Scientist: The target is the thioredoxin-dependent peroxiredoxin of Orientia tsutsugamushi.

Target sequence: MKNLTINDDAPDFNMITTSNSIINLGHYEGKNLVLYFYPKDNTPGCTIEAQKFNEAISEFNKLNTIILGVSKDNIASHQKFKDKLCLKFELGYDETGKIFEDYGVLKEKSMFKNTFLAISRTTFLINQKAKIAAIWPKVNITQHSNEVLNMVKNTI

Starting minibinder: GLNIKLSQKAYDDADSMSKSEQKQVVVDFAKDNGQDVDYAIEMLKKLGFTKDEVKKIIEELLNQ

Predicted structure:
Amino acid sequence: MKNLTINDDAPDFNMITTSNSIINLGHYEGKNLVLYFYPKDNTPGCTIEAQKFNEAISEFNKLNTIILGVSKDNIASHQKFKDKLCLKFELGYDETGKIFEDYGVLKEKSMFKNTFLAISRTTFLINQKAKIAAIWPKVNITQHSNEVLNMVKNTI
Amino acid sequence: GLNIKLSQKAYDDADSMSKSEQKQVVVDFAKDNGQDVDYAIEMLKKLGFTKDEVKKIIEELLNQ
Repeated sequence: MKNLTINDDAPDFNMITTSNSIINLGHYEGKNLVLYFYPKDNTPGCTIEAQKFNEAISEFNKLNTIILGVSKDNIASHQKFKDKLCLKFELGYDETGKIFEDYGVLKEKSMFKNTFLAISRTTFLINQKAKIAAIWPKVNITQHSNEVLNMVKNTI
Repeated sequence: GLNIKLSQKAYDDADSMSKSEQKQVVVDFAKDNGQDVDYAIEMLKKLGFTKDEVKKIIEELLNQ
């Protein structure tokens, strides 16, 4: 499994987002990026997480910080999810799973002595120099947006 | 929904438990994995918990 650490160069990517444009890491040059990975559109946990980020979006924007959520759902699904929740940030489609792999967010999990691959709900803060500034490998869904916002405030 | 592929062995292990024990295994899994309620929800459904039972369990998990 790939493991990123603080001050690593953030892995580059090419993906289509709900803006209907293909974007890469350079699109965010000069800005902080909150890149969060979630398992699937419209599930209860993913809905709460997106809503909490959306509630704080103005504060992130004041801190020169962009939110980008990524899953393997296609753009049609993402657009419906974004419209339903009135999200003010974009969602990205990791069609091949390469971005999930490069960020190390596909993890082996176990329940009832059964192992399976699962998307670990993970968030990265990428600073204006495209370096990893913070990592949340485990997300407390109800508190996460505030935790991330506080980290951005402390690392500007 | 999310797809969790249970082996027959995993299903047999779950069947050896009471419903309360099954619930606790799933809740502990969610806690150990960043309170990822979405996988917990899908597993509880596969174990035969009703929609209302799942809702109550998830509400309790999120309020901890």

All structures and binding outcomes here are computed predictions, not measurements.

Does M17R tend to improve or spoil binding?

Colleague: It is predicted to do neither, so the parent stays. Binder Met17 sits in a loop against target Phe112, and arginine keeps that contact, perhaps because its long hydrocarbon stem can stand in for methionine.

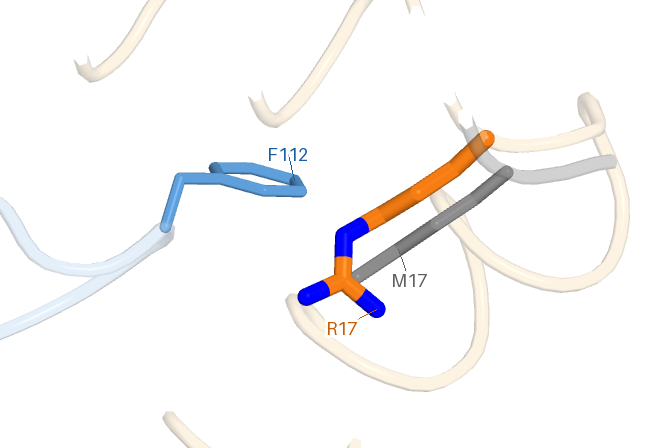
M17R beside target Phe112, with the old side chain gray, the new one orange and target residues blue. Here and below, any dashes link polar atoms that lie close in one sampled model; some don't hold up in repeat predictions, and the text doesn't count them.

Scientist: Is the D36E variant a tighter or looser binder than the parent?

Colleague: Tighter in the prediction, and it becomes the parent. Either acid in this binder loop forms a salt bridge with target Arg121. With glutamate, binder Gln35 gains hydrogen bonds to target Thr142, and binder Asp38 settles against target Pro44. The extra reach may let the loop fit better while preserving the bridge.

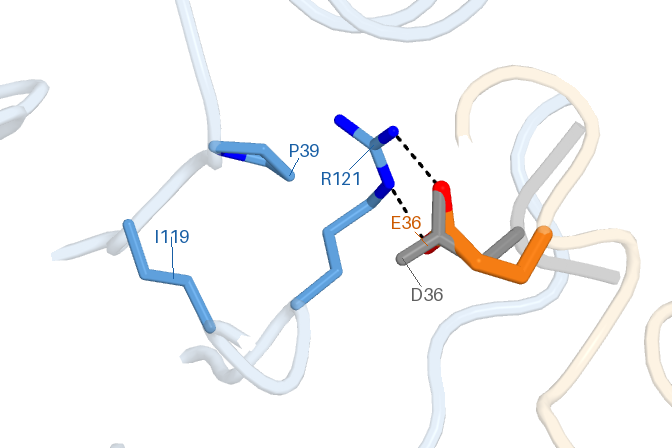
D36E with target Pro39, Ile119 and Arg121.

Scientist: Is A10G/D13K expected to increase affinity?

Colleague: Yes, an increase is expected, and both changes carry forward. In the binder's first helix, Ala10 rests on target Asn114, which glycine only grazes. Binder Lys13 still meets target Phe112, but replaces aspartate's salt bridge to target Lys113 with a nearby like charge. These contacts don't explain the gain.

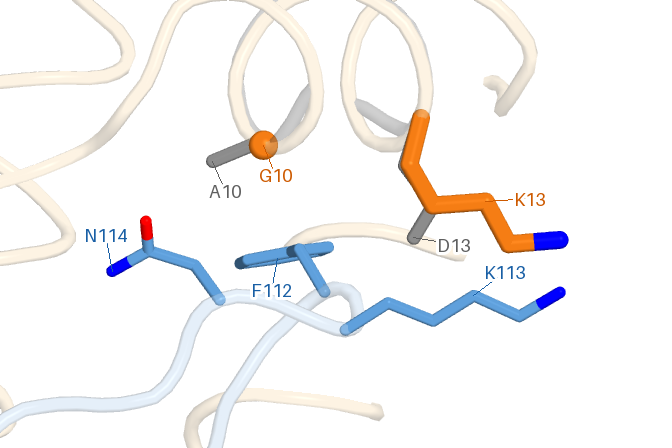
A10G/D13K with target Phe112, Lys113 and Asn114.

Scientist: Does A14G help or harm binding?

Colleague: It is predicted to harm it, so alanine stays. Its methyl group, on the first helix, touches target Phe112, whereas glycine makes no lasting contact. Binder Lys13 also leaves that ring, and binder Lys5 loses its backbone hydrogen bond to target Asn114. Glycine may both remove packing and loosen the helix.

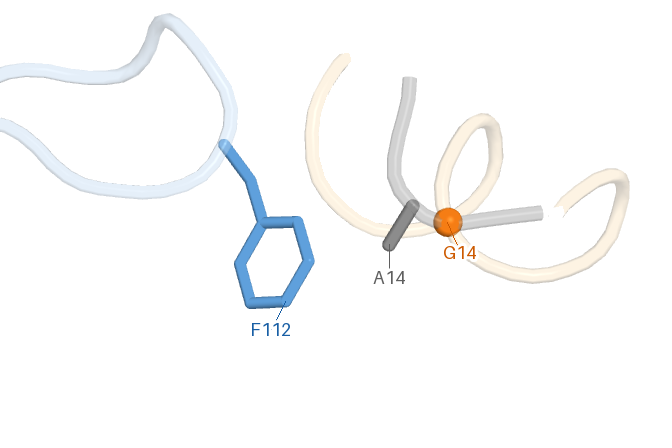
A14G beside target Phe112.

Scientist: Does D32K/D38H bind more tightly or more loosely than the parent?

Colleague: Far more loosely, by prediction. In the parent, the backbone of Asp32 in the second helix bonds to target Lys138. Binder Asp38, in the third helix, hydrogen-bonds to target Thr43 and the backbone of Gly45 and Cys46, and pairs with target Arg121. The variant cannot be placed reliably. Disrupting the Asp38 network is a plausible cause, though the changes come together.

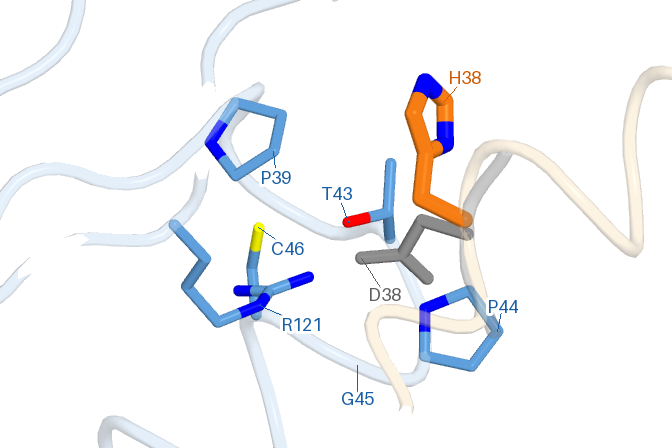
D38H laid onto the parent's pose, with target Thr43, Gly45, Cys46 and Arg121.

Scientist: Should D38I raise affinity?

Colleague: No, a large decrease is expected, and no dependable binding arrangement emerges. Isoleucine's side chain can neither accept hydrogen bonds nor balance target Arg121, which suggests that this polar site needs the binder's carboxylate.

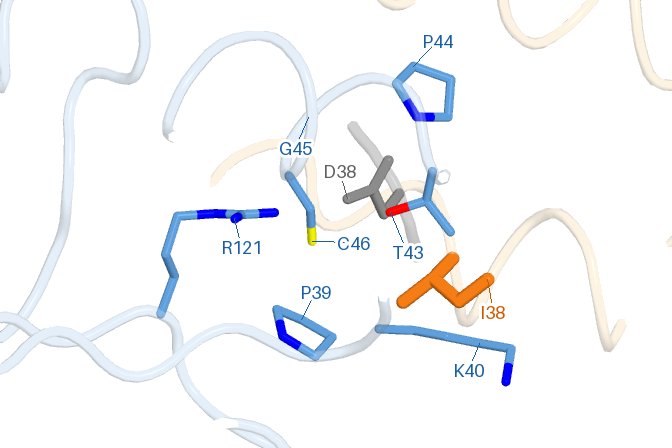
D38I with target Thr43, Pro44, Gly45, Cys46 and Arg121.

Scientist: Does E36K/Y39V tend to improve or spoil binding?

Colleague: It is predicted to spoil it badly, leaving the binder's placement uncertain. Lysine puts a positive charge where binder Glu36 pairs with target Arg121. Binder Tyr39, in the third helix, lies against target Pro39, Phe116 and Ala118 and hydrogen-bonds to the backbone of target Ile119. Valine lacks both its reach and its hydroxyl. Either change could be responsible.

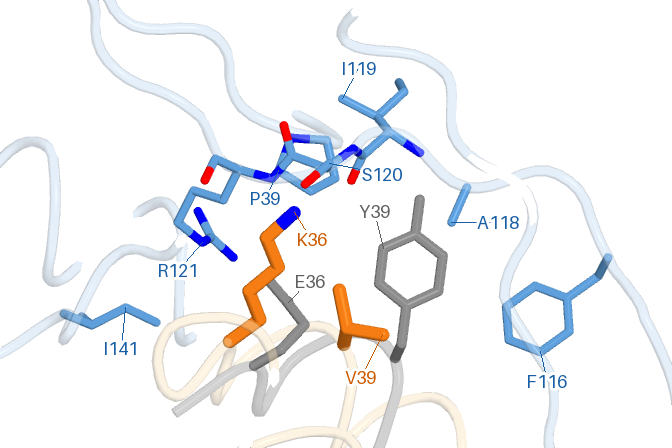
E36K/Y39V laid onto the parent's pose, with target Pro39, Phe116, Ile119 and Arg121.

Scientist: Relative to the parent, is Q35F tighter or looser?

Colleague: Looser, as modelled. The binder's loop residue Gln35 nestles against target Asn140 and Ile141, hydrogen-bonding to Thr142 and the backbone there. Phenylalanine cannot make those bonds and only brushes Asn140. Binder Asp38 and Leu62 lose packing too, so glutamine may help seat other parts of the interface.

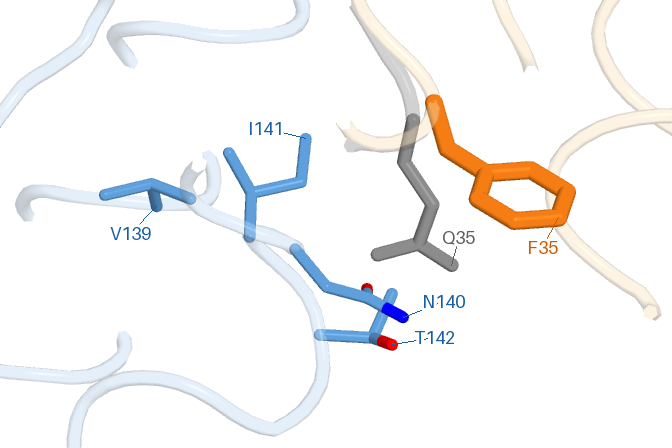
Q35F with target Asn140, Ile141 and Thr142.

Scientist: Is L6Y/F29M expected to increase affinity?

Colleague: No, a steep drop is expected. The parent's loop residue Leu6 touches target Asn114, while its Phe29, on the second helix, lies against target Lys109, Met111 and Phe116. The variant has no trustworthy placement. Flexible methionine may replace the flat ring poorly, or tyrosine may fit badly in the loop.

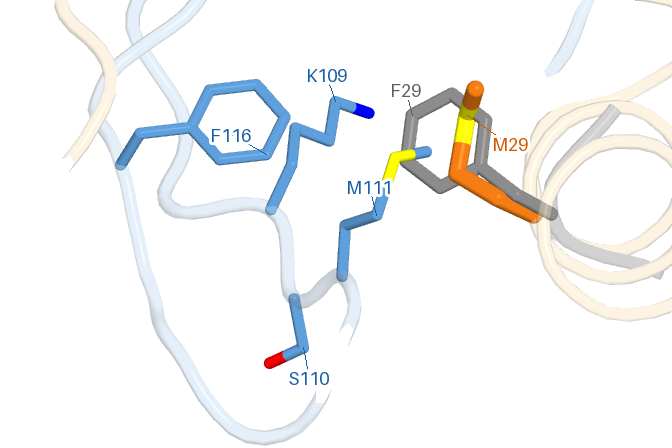
F29M with target Lys109, Met111 and Phe116.

Scientist: Would K5L/L62F strengthen or weaken binding?

Colleague: It is predicted to weaken it greatly. Binder Lys5 makes a backbone hydrogen bond to target Asn114, whereas leucine only skims that strand. Leucine has the same backbone groups, so the binder's loop probably shifts. In the fourth helix, Phe62 retains leucine's contacts with target Ile48 and Thr142, but binder Gln35 loses a hydrogen bond to Thr142. Neither change can be blamed alone.

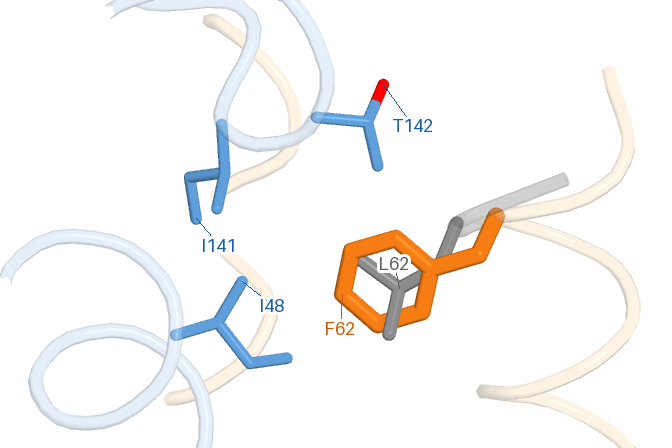
L62F with target Ile48, Ile141 and Thr142.

Scientist: Is Y39K tighter or looser than the parent?

Colleague: Far looser in the prediction, with no reliable bound structure. This isolates binder Tyr39. Lysine is long, but brings a charge and no ring to target Pro39, Phe116 and Ala118, so it probably cannot reproduce tyrosine's combination of packing and hydrogen bonding.

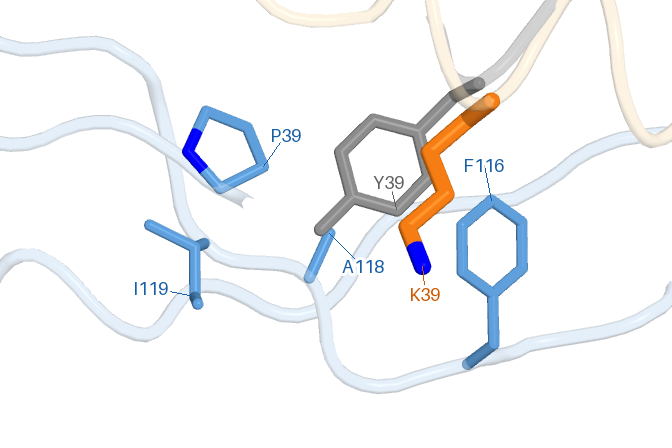
Y39K laid onto the parent's pose, with target Pro39, Phe116, Ala118 and Ile119.

Scientist: Should we expect higher affinity from L6Y/Y39V?

Colleague: No, much lower affinity is expected. Binder position 6 leaves target Asn114, position 39 loses its packing and its bond to target Ile119, and both new residues merely graze target Met111. That fits a need for Tyr39, although L6Y may contribute.

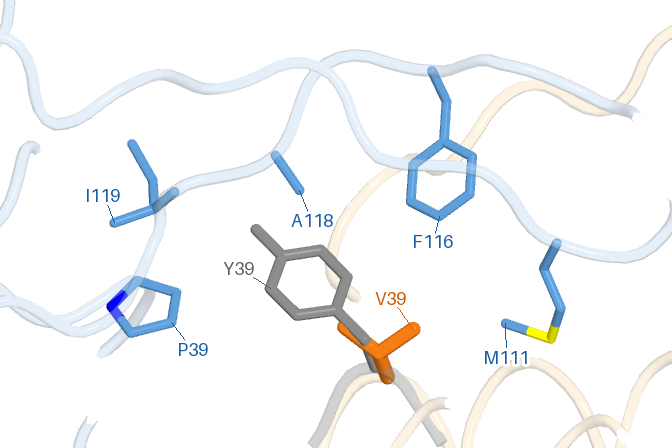
Y39V with target Pro39, Met111, Phe116 and Ile119.

Scientist: Does K9R improve or spoil binding?

Colleague: Neither, according to the prediction, so the parent stays. Neither side chain at this first-helix position holds a contact with the target, and the charge is conserved. Binder Val26 and Asp38 lose some packing without apparent cost.

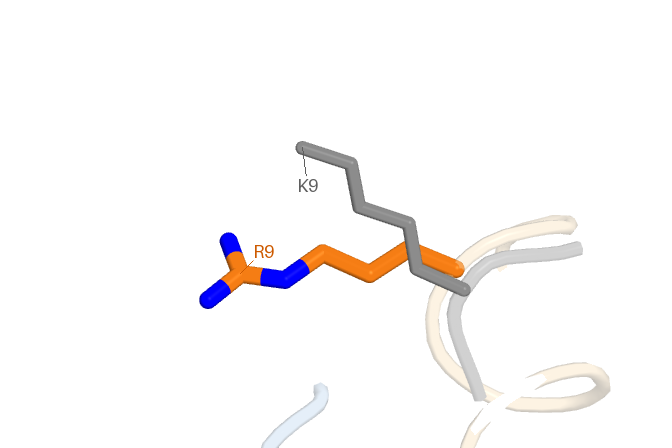
K9R, with no target residue close enough to be drawn.

Scientist: Is L6M/D32E a tighter or looser binder?

Colleague: It is modelled as tighter and becomes the parent. Binder Met6 rests on target Asn114 as leucine does, and binder Glu32 keeps the backbone hydrogen bond to target Lys138. Both changes preserve chemical character, and the unchanged contacts don't reveal which helps or why.

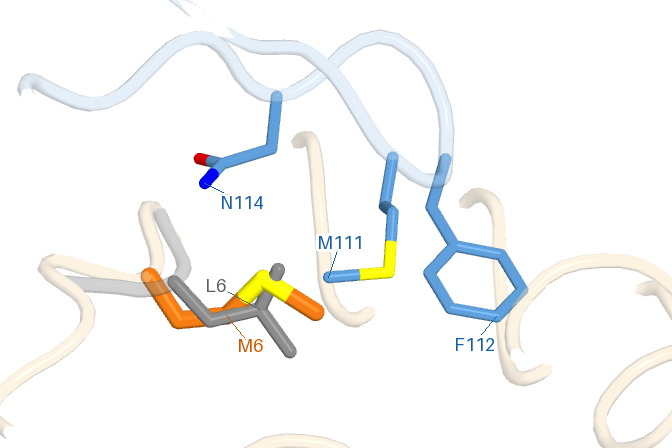
L6M with target Met111, Phe112 and Asn114.

Scientist: Is G34D/D38E expected to raise affinity?

Colleague: No, a large decrease is expected. In the binder's loop, Asp34 adds packing and a bond to the backbone of target Val139, which glycine hardly reaches. Binder Glu38 keeps aspartate's hydrogen bonds and salt bridge, but its packing moves from target Pro44 and Gly45 to Cys46. Binder Gln35 loses its bonds to target Thr142. Losing glycine's flexibility or lengthening the acid may strain the fit despite the added contacts.

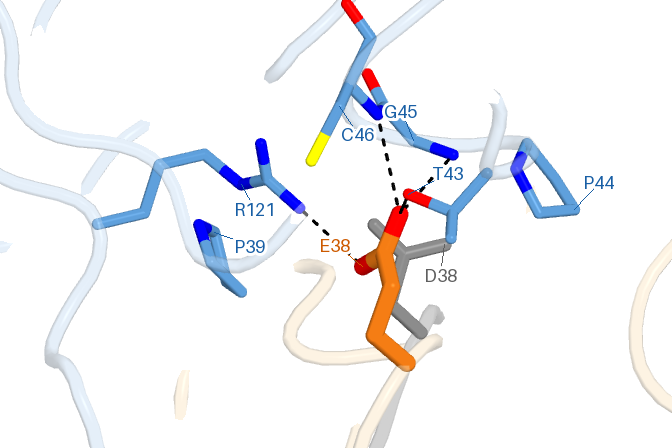
D38E with target Thr43, Pro44, Gly45, Cys46 and Arg121.

Scientist: Does K13E/Y39K tend to help or harm binding?

Colleague: It is predicted to harm it severely, and the binder finds no convincing position. The parent's Lys13 leans on target Phe112, and its Tyr39 occupies the patch around target Phe116. Y39K alone already causes a large predicted loss, so this says little about K13E.

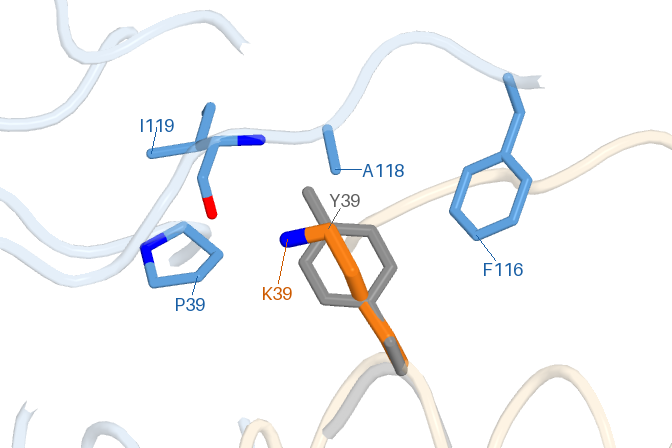
Y39K overlaid on the parent's pose, with target Pro39, Phe116, Ala118 and Ile119.

Scientist: Compared with the parent, is E32D/N33F tighter or looser?

Colleague: Looser, by prediction. On the binder's second helix, Asp32 keeps the backbone bond to target Lys138 and adds a salt bridge. Binder Phe33 spreads over target Lys109, Ala118 and Ser120 but gives up asparagine's hydrogen bond to Lys109. Binder Gln35 also loses a bond to target Thr142, and binder Asp38 leaves target Pro44. Those losses may outweigh the additions.

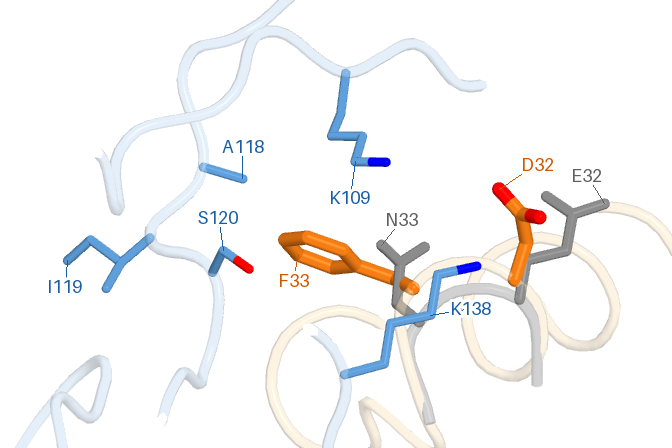
E32D/N33F with target Lys109, Ala118, Ser120 and Lys138.

Scientist: Which design is best overall?

Colleague: The one carrying L6M/A10G/D13K/D32E/D36E. It is predicted to bind far better than the start, with a confidently modelled interface.

Its sequence: GLNIKMSQKGYDKADSMSKSEQKQVVVDFAKENGQEVDYAIEMLKKLGFTKDEVKKIIEELLNQ

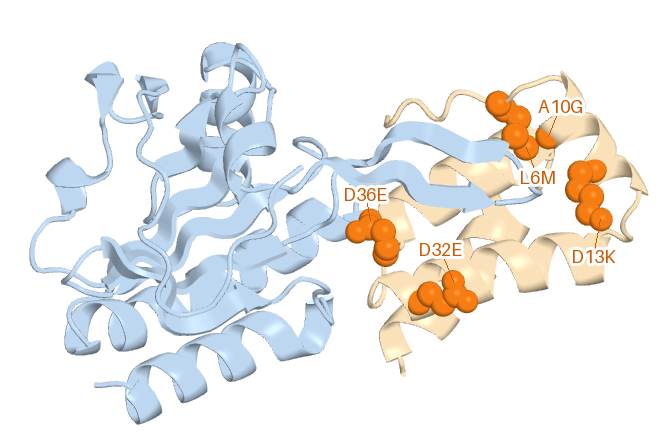
The final complex, with the target pale blue, the binder pale orange and side chains that differ from the start as orange spheres.

Scientist: What does this target want from a binder?

Colleague: The predictions favor a short acid at binder position 38, facing target Arg121 and the stretch from Thr43 to Cys46, and tyrosine at binder position 39 for ring packing and a bond to the target's backbone. In the binder's adjacent loop, they prefer glutamate at 36 for the salt bridge and glutamine at 35 for hydrogen bonds to target Thr142.

They also favor keeping nonpolar contacts around target Met111, Phe112 and Phe116, including binder Ala14 and, less certainly, Phe29. The binder's Gly10 with Lys13, and Met6 with Glu32, are supported only as pairs.

They argue against replacing binder Asp38 or Tyr39, trimming position 14 to glycine, or trading the amide at 35, and possibly 33, for an aromatic ring. Where added contacts come at the cost of existing hydrogen bonds, predicted binding here is weaker.